Side chains at the interface of a minibinder and a DUF1062 protein

A phenylalanine sat in a loop of our target, just past the end of a strand, where it offered a binder both an aromatic ring and a stretch of backbone to pair with. The target was a DUF1062 domain-containing protein from Eubacteriales, and its partner was a minibinder of 78 residues. All structures and binding effects here were computed, and only experiments could confirm them.

The target sequence: MSYDIENKYKILPRKSYEIIRNCPKCGCKTNYINTNNFRVNANGKALDVWLIYQCEKCRHTYNLTIYERVKMSCINKQEYDKFIRNDFNLAFEYGTRKEIFLRNNAVIDEDKIIYDILFKDKLGKCVSDKEMIMIIDNPYELKIRVDKVLSEIINVSRNKVKDMIKKKVIRSKEYNNLEKSHVGKLMKIELSTIV

The starting binder: QPWIRVKGSREIRGEFDGNLIYIIQRRDGLPLEEAIARYIPFYRNIKGSTESDAALAAQFRRAYADLQRVIARQRAAQ

Co-folded model of the target and the binder:
Amino acid sequence: MSYDIENKYKILPRKSYEIIRNCPKCGCKTNYINTNNFRVNANGKALDVWLIYQCEKCRHTYNLTIYERVKMSCINKQEYDKFIRNDFNLAFEYGTRKEIFLRNNAVIDEDKIIYDILFKDKLGKCVSDKEMIMIIDNPYELKIRVDKVLSEIINVSRNKVKDMIKKKVIRSKEYNNLEKSHVGKLMKIELSTIV
Amino acid sequence: QPWIRVKGSREIRGEFDGNLIYIIQRRDGLPLEEAIARYIPFYRNIKGSTESDAALAAQFRRAYADLQRVIARQRAAQ
């Protein structure tokens, strides 16, 4: 009977994303930082909500639209209260939803995304005498190179990871050119354990 | 099963090694020393180590113990 070792990893953003935009006060492109503060305008039946960003250099304000002219009756009361009190977790949550940035035509600084890798203690599956399986969950679909993530998990150089891929020690059925790939939403990596 | 941070925190050296040894031990119901012995050839293949088996085993006993302390601490904080 042949079994695989399964190691589950999860990639999560540590901080909300930064926006690259032209700052009119600085006269150049700068990074805008999530202030974790909302602006709320409730006029009659309509609700407008923005997440406030500021230029890292001069603090010029950019408002990222969360809700535009939304009926108050459609809004969860608990979420509304969180906007009013500037709930940090809600600001982080909206600040890591890529679709919010797309709707605003806001450009995320992909190169400055800070992330954590978590490991889940996995039991109950028999292991192949030849193979170990790494399951990499990337629910936020962060754009990260496969060799970078694997080098951080295994604790070897990125060049060593590339060599291991070339020698078929690291494999994936899902990727044609693994060494040049980015991590997908859910990725299965096979690691040879033959010695 | 709680998630254990591998990157983005103060590192516990040998977390990958400790995790794999734990999995090997639990998979086959092995004593810790036998799980370590199975891991050493794999480790040498990946890392290219020239250290003795005794030195590696000592290193891996520490890594395994550190991992168990982290797991226990995280479970107590939950």

That phenylalanine was the target's F119. The binder's opening loop ran alongside it, with I4 and V6 making backbone hydrogen bonds to target F119 and I117. From the binder's first helix, F16 rested on target I153 and I154, and L20 on target M132, while the second helix reached target V156, M164 and T193. This was the first working design, meaning the best so far, from which each variant was made and against which it was judged.

1. The substitutions I4Y/P41F, in the opening loop and second helix, were predicted to be deleterious. Binder I4 had paired with the backbone of target F119, and P41 had touched target V195. With aromatic rings at both positions, the binder could not be placed reliably, so neither substitution could be singled out. The starting sequence remained the working design.

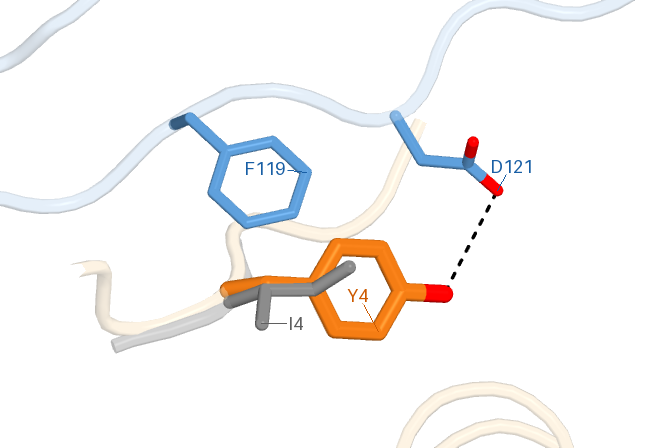
Binder substitution I4Y near target F119 and D121, with the old side chain gray, the new one orange and target residues blue. In every panel, a dashed line is a polar contact in that particular model; only those that persist from model to model count as bonds in the text.

2. Predicted affinity fell with K7R/F16L, and the pair was dropped. In the binder's loop, K7 had formed a salt bridge with target E152, while F16 had covered target I153 and I154. Arginine kept the charge and leucine the nonpolar character, but both altered the shape. No dependable model of the complex emerged to show which change mattered.

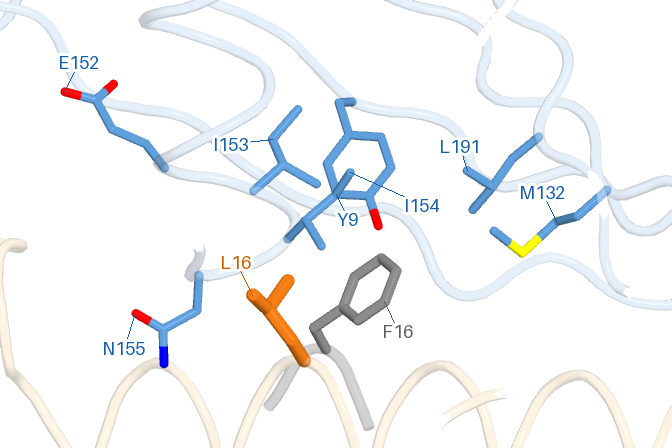
F16L laid onto the earlier design's pose, near target M132, I153, I154 and L191.

3. F16N, on its own, brought a predicted loss and was set aside. The binding arrangement was again uncertain, but this time the effect belonged to one position. A small polar amide was probably a poor replacement for a ring lying against the target's I153 and I154, whose side chains offered it no hydrogen bonds.

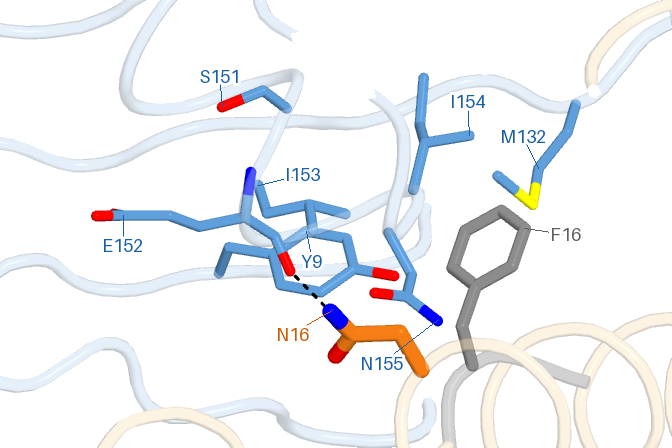
F16N with target Y9, M132, I153 and I154.

4. I4K/N45W gave a large predicted gain and became the working design. Binder K4 kept the backbone bond to target F119. In the second helix, N45 had only grazed target K160 and I194, whereas W45 lay against both, reached M164, K167 and V169, and made a backbone hydrogen bond to K160. A broad indole suited those nonpolar groups and lysine stems, making it the likelier contributor, though it was not tested alone. The binder also shifted: its I12 met target F119, its K7 left target I117, and its E15 came close to target D121.

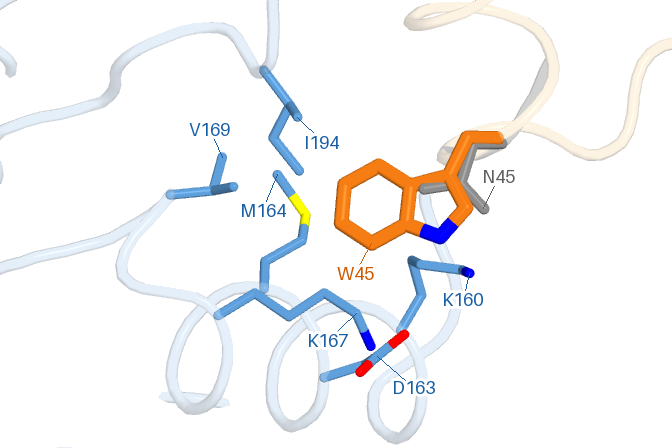
N45W, with the old binder laid onto the new pose, among target K160, M164, K167, V169 and I194.

5. With E15N/F16Y, both in the first helix, predicted affinity fell sharply, and the working design stood. Binder N15 touched target K122 and no longer put a negative charge beside D121. At position 16, phenylalanine had contacted target M132, I154 and L191, but tyrosine kept only M132. Its hydroxyl may have been unwelcome in that nonpolar patch, although the two substitutions could not be separated.

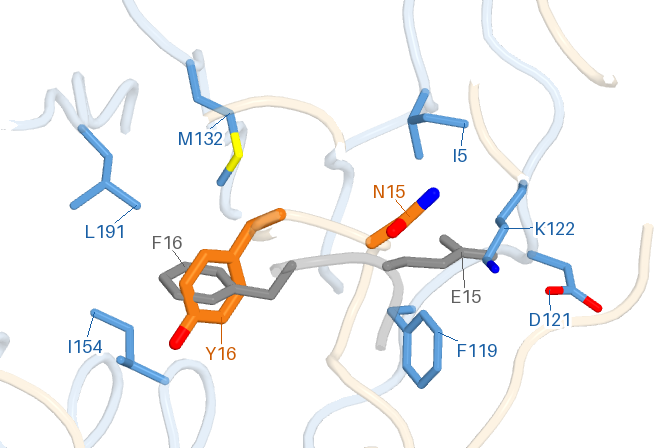
E15N/F16Y with target D121, K122, M132, I154 and L191.

6. L20P was predicted to be very harmful and was not kept. Binder L20 had nestled against target M132, L191 and T193, and the variant had no trustworthy placement. Proline, lacking the amide hydrogen needed within a helix, plausibly disturbed the first helix as well as removing the leucine's reach.

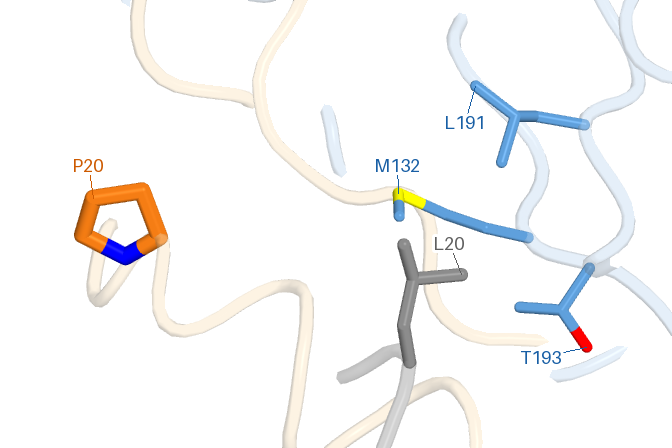
L20P laid onto the earlier design's pose, beside target M132, L191 and T193.

7. K4I/E15R was expected to enhance affinity, and both substitutions were carried forward. Binder position 4 returned to isoleucine with its backbone bond to target F119 unchanged. At position 15, a glutamate facing the like-charged target D121 gave way to an arginine that formed a salt bridge with it and leaned on F119. Turning repulsion into attraction was the natural explanation, though the pair was only judged together. Binder R26 also gained a hydrogen bond to the backbone of target S128.

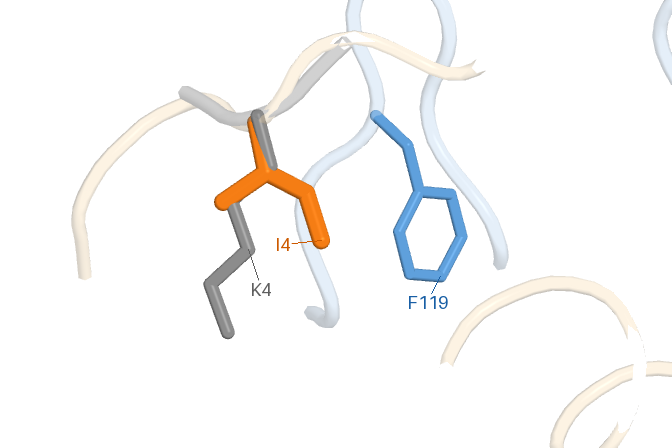
K4I beside target F119.

8. A large predicted loss followed N19R/I23P, which was discarded. Binder N19 had hydrogen-bonded to target N7 and touched M132, and I23 had lain across target K130, E131 and M132. Neither replacement held a stable contact, the binder moved, and its R15 lost the salt bridge to target D121. Proline within the first helix was a reasonable suspect, but this variant alone could not establish that.

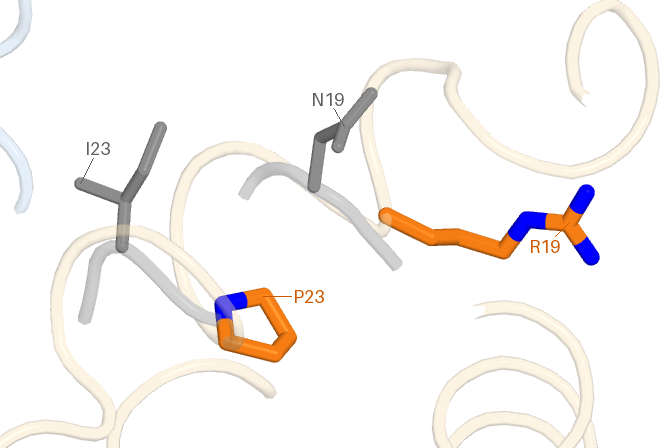
N19R/I23P, with the old binder laid onto the new pose and no target residue near enough to draw.

9. R26V/R27L was expected to reduce affinity greatly, so both arginines stayed in the first helix. Binder R26 had made a salt bridge with target D4 and a hydrogen bond to the backbone of S128, while R27 had hydrogen-bonded to target T193. Valine merely touched target S2, and leucine retained only the contact with K130. The loss probably reflected polar interactions that hydrocarbon side chains could not replace.

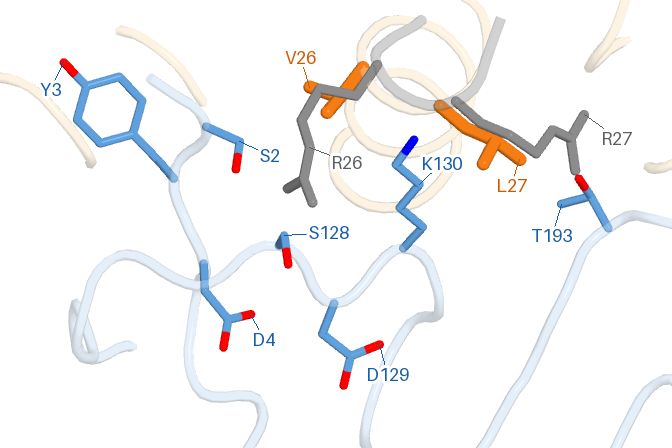
R26V/R27L with target S2, D4, S128, K130 and T193.

10. I12W, in the first helix, was predicted to be neutral. The tryptophan kept the isoleucine's contact with target F119, extended to Y9 and I153, and hydrogen-bonded to the backbone of I153. Meanwhile binder V6 lost its contacts with target Y9 and L118. The larger ring may simply have traded one set of interactions for another, and the working design kept I12.

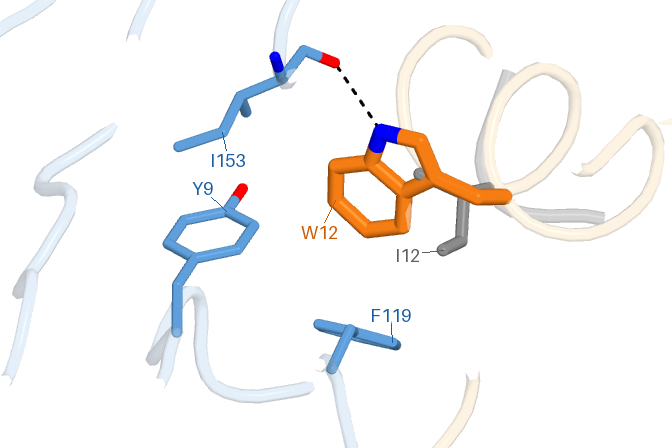
I12W among target Y9, F119 and I153.

11. For L20R/V70S, the result was a predicted loss, and neither was retained. Binder R20 still lay against target M132, L191 and T193 and added hydrogen bonds to the backbone of S192 and T193. In the third helix, S70 hydrogen-bonded to target D121, which valine had simply touched. The new bonds did not explain the loss. Perhaps they failed to repay the cost of stripping water from polar groups, especially a charge beside methionine and leucine.

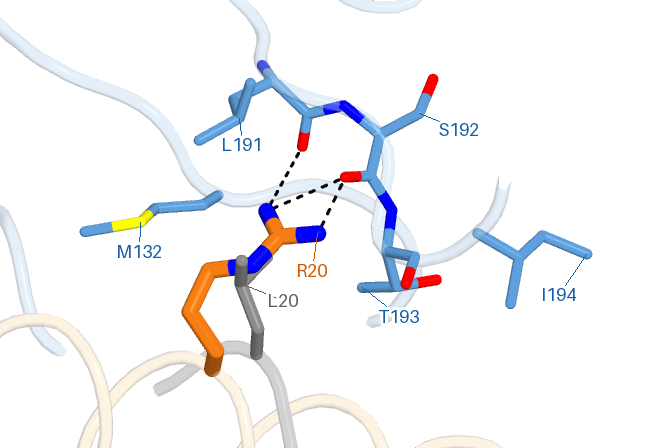
L20R with target M132, L191, S192 and T193.

12. N19R alone left predicted affinity about the same and was not adopted. The arginine preserved contacts with target N7 and M132, adding a hydrogen bond to the backbone of I5 and a salt bridge with D4. Binder R26 lost its own bridge to that aspartate, suggesting that the arginines competed for one partner. This result also pointed to I23P as the main source of the loss in variant 8.

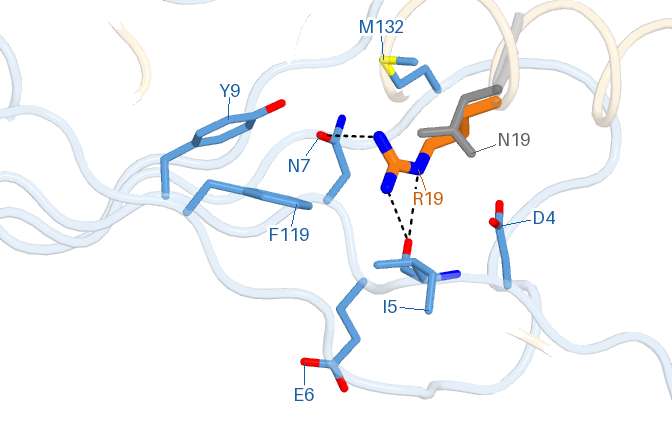
N19R near target D4, I5, N7 and M132.

13. R15A/I24V was predicted to be strongly deleterious, leaving the working design unchanged. Binder R15 had engaged target F119 and D121, and I24 had touched target T193, but neither shorter side chain stayed in contact. Binder R26 also lost its bridge to target D4. The outcome fitted a useful role for the R15 salt bridge, although trimming position 24 could have contributed.

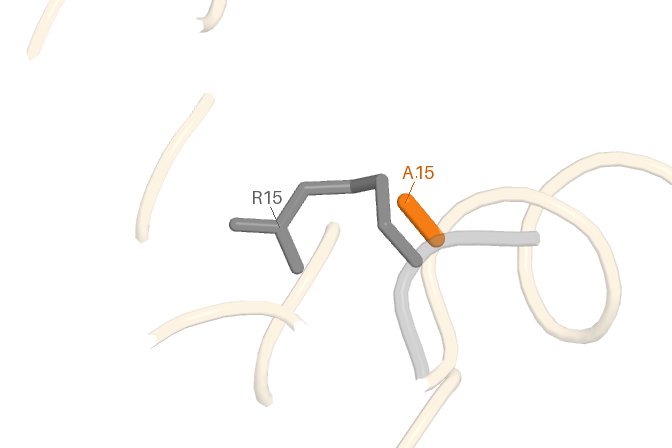
R15A, with the old binder laid onto the new pose and no target residue within drawing distance.

14. Predicted affinity fell steeply with L20P/R75K, and this pair was also left behind. In the third helix, K75 touched target Y3 as arginine had. Binder P20 kept target M132 and T193 but lost L191, and along the same helix N19, R26 and R27 lost polar links to the target. Since L20P alone had caused a large predicted loss in an earlier background, the proline was probably enough to account for this one.

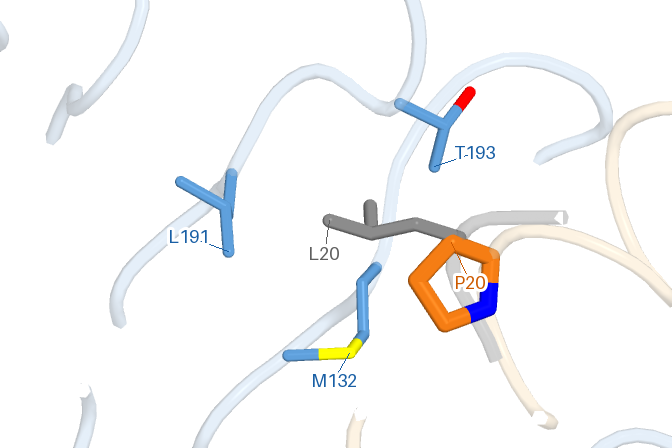
L20P with target M132, L191 and T193.

15. R13Q, in the first helix, was predicted to be beneficial and entered the working design. Arginine and glutamine both rested against target N155, so the contacts offered no explanation. A shorter, uncharged side chain may have been easier to accommodate there, but that remained a conjecture.

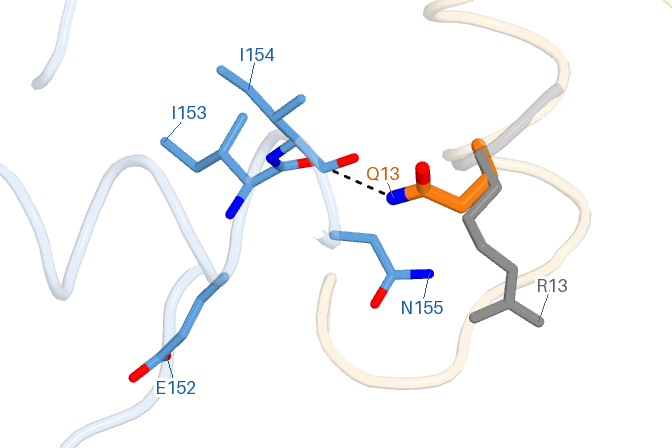
R13Q beside target E152, I153, I154 and N155.

16. I12N/R26N was expected to reduce affinity and was not carried forward. Binder N12 still touched target F119 and added hydrogen bonds to Y9 and the backbone of I153. In the working design, R26 had bridged target D4 and D129 and bonded to the backbone of S128, whereas N26 only brushed target S2. Losing the arginine's charge and length seemed the likelier cause, in line with variant 9, though neither variant isolated it.

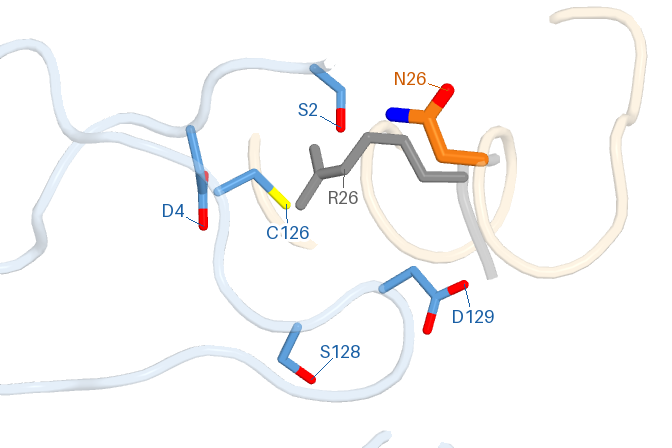
R26N with target S2, D4, C126, S128 and D129.

17. I12V was predicted to be harmless but offered no gain, so isoleucine stayed. Valine maintained the contact with target F119. Elsewhere, binder F16 picked up target L191, while binder N19 and Y22 lost hydrogen bonds to target D4 and Y3. Together with I12W, this suggested that position 12 tolerated nonpolar side chains of quite different sizes.

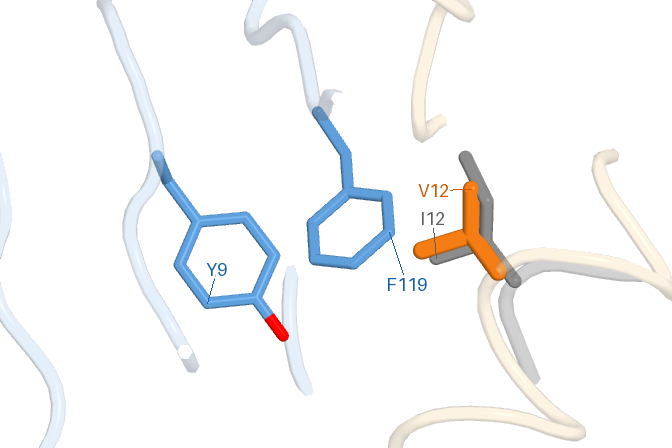
I12V near target Y9 and F119.

The best design overall was variant 15. It differed from the start by R13Q/E15R/N45W, had a confidently modelled interface, and represented a large predicted gain in affinity.

Its sequence: QPWIRVKGSREIQGRFDGNLIYIIQRRDGLPLEEAIARYIPFYRWIKGSTESDAALAAQFRRAYADLQRVIARQRAAQ

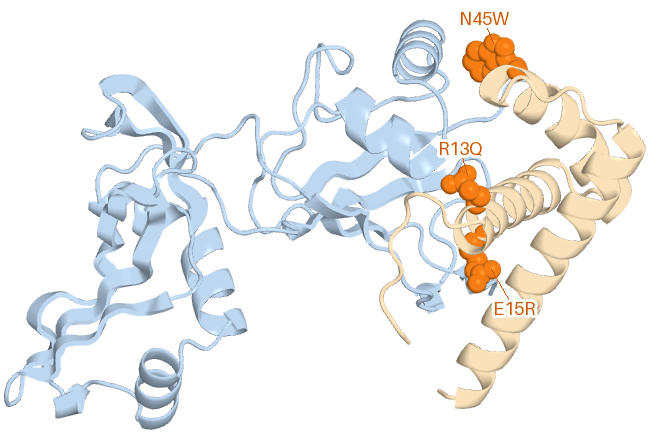
The whole final complex, with the target pale blue, the binder pale orange and the side chains of R13Q/E15R/N45W as orange spheres.

So what did this target want from a binder? The predictions favored a nonpolar center on the first helix, with phenylalanine at binder position 16 against target M132 and I154, leucine at 20 against M132 and L191, and isoleucine at 23 alongside. On the second helix they favored tryptophan at 45, spread over target M164, K167 and V169. Around these, they favored long positive side chains facing the target's aspartates, with R15 at D121 and R26 at D4 and D129. The evidence for positions 15, 26 and 45 came from paired substitutions, while glutamine at 13 was preferred to arginine on its own, for no evident structural reason.

The binder's opening loop paired with target I117 and F119 through its backbone, and there was room for variation in the first helix, where 12 accepted valine or tryptophan and 19 accepted arginine. The predictions argued against proline within that helix, against variants that made 16 or 20 smaller or more polar, against an acid facing target D121, and against shortening the arginines at 15 and 26. Above all, they favored side chains matched to the chemistry of the surface opposite, since extra hydrogen bonds alone were no assurance of a predicted gain.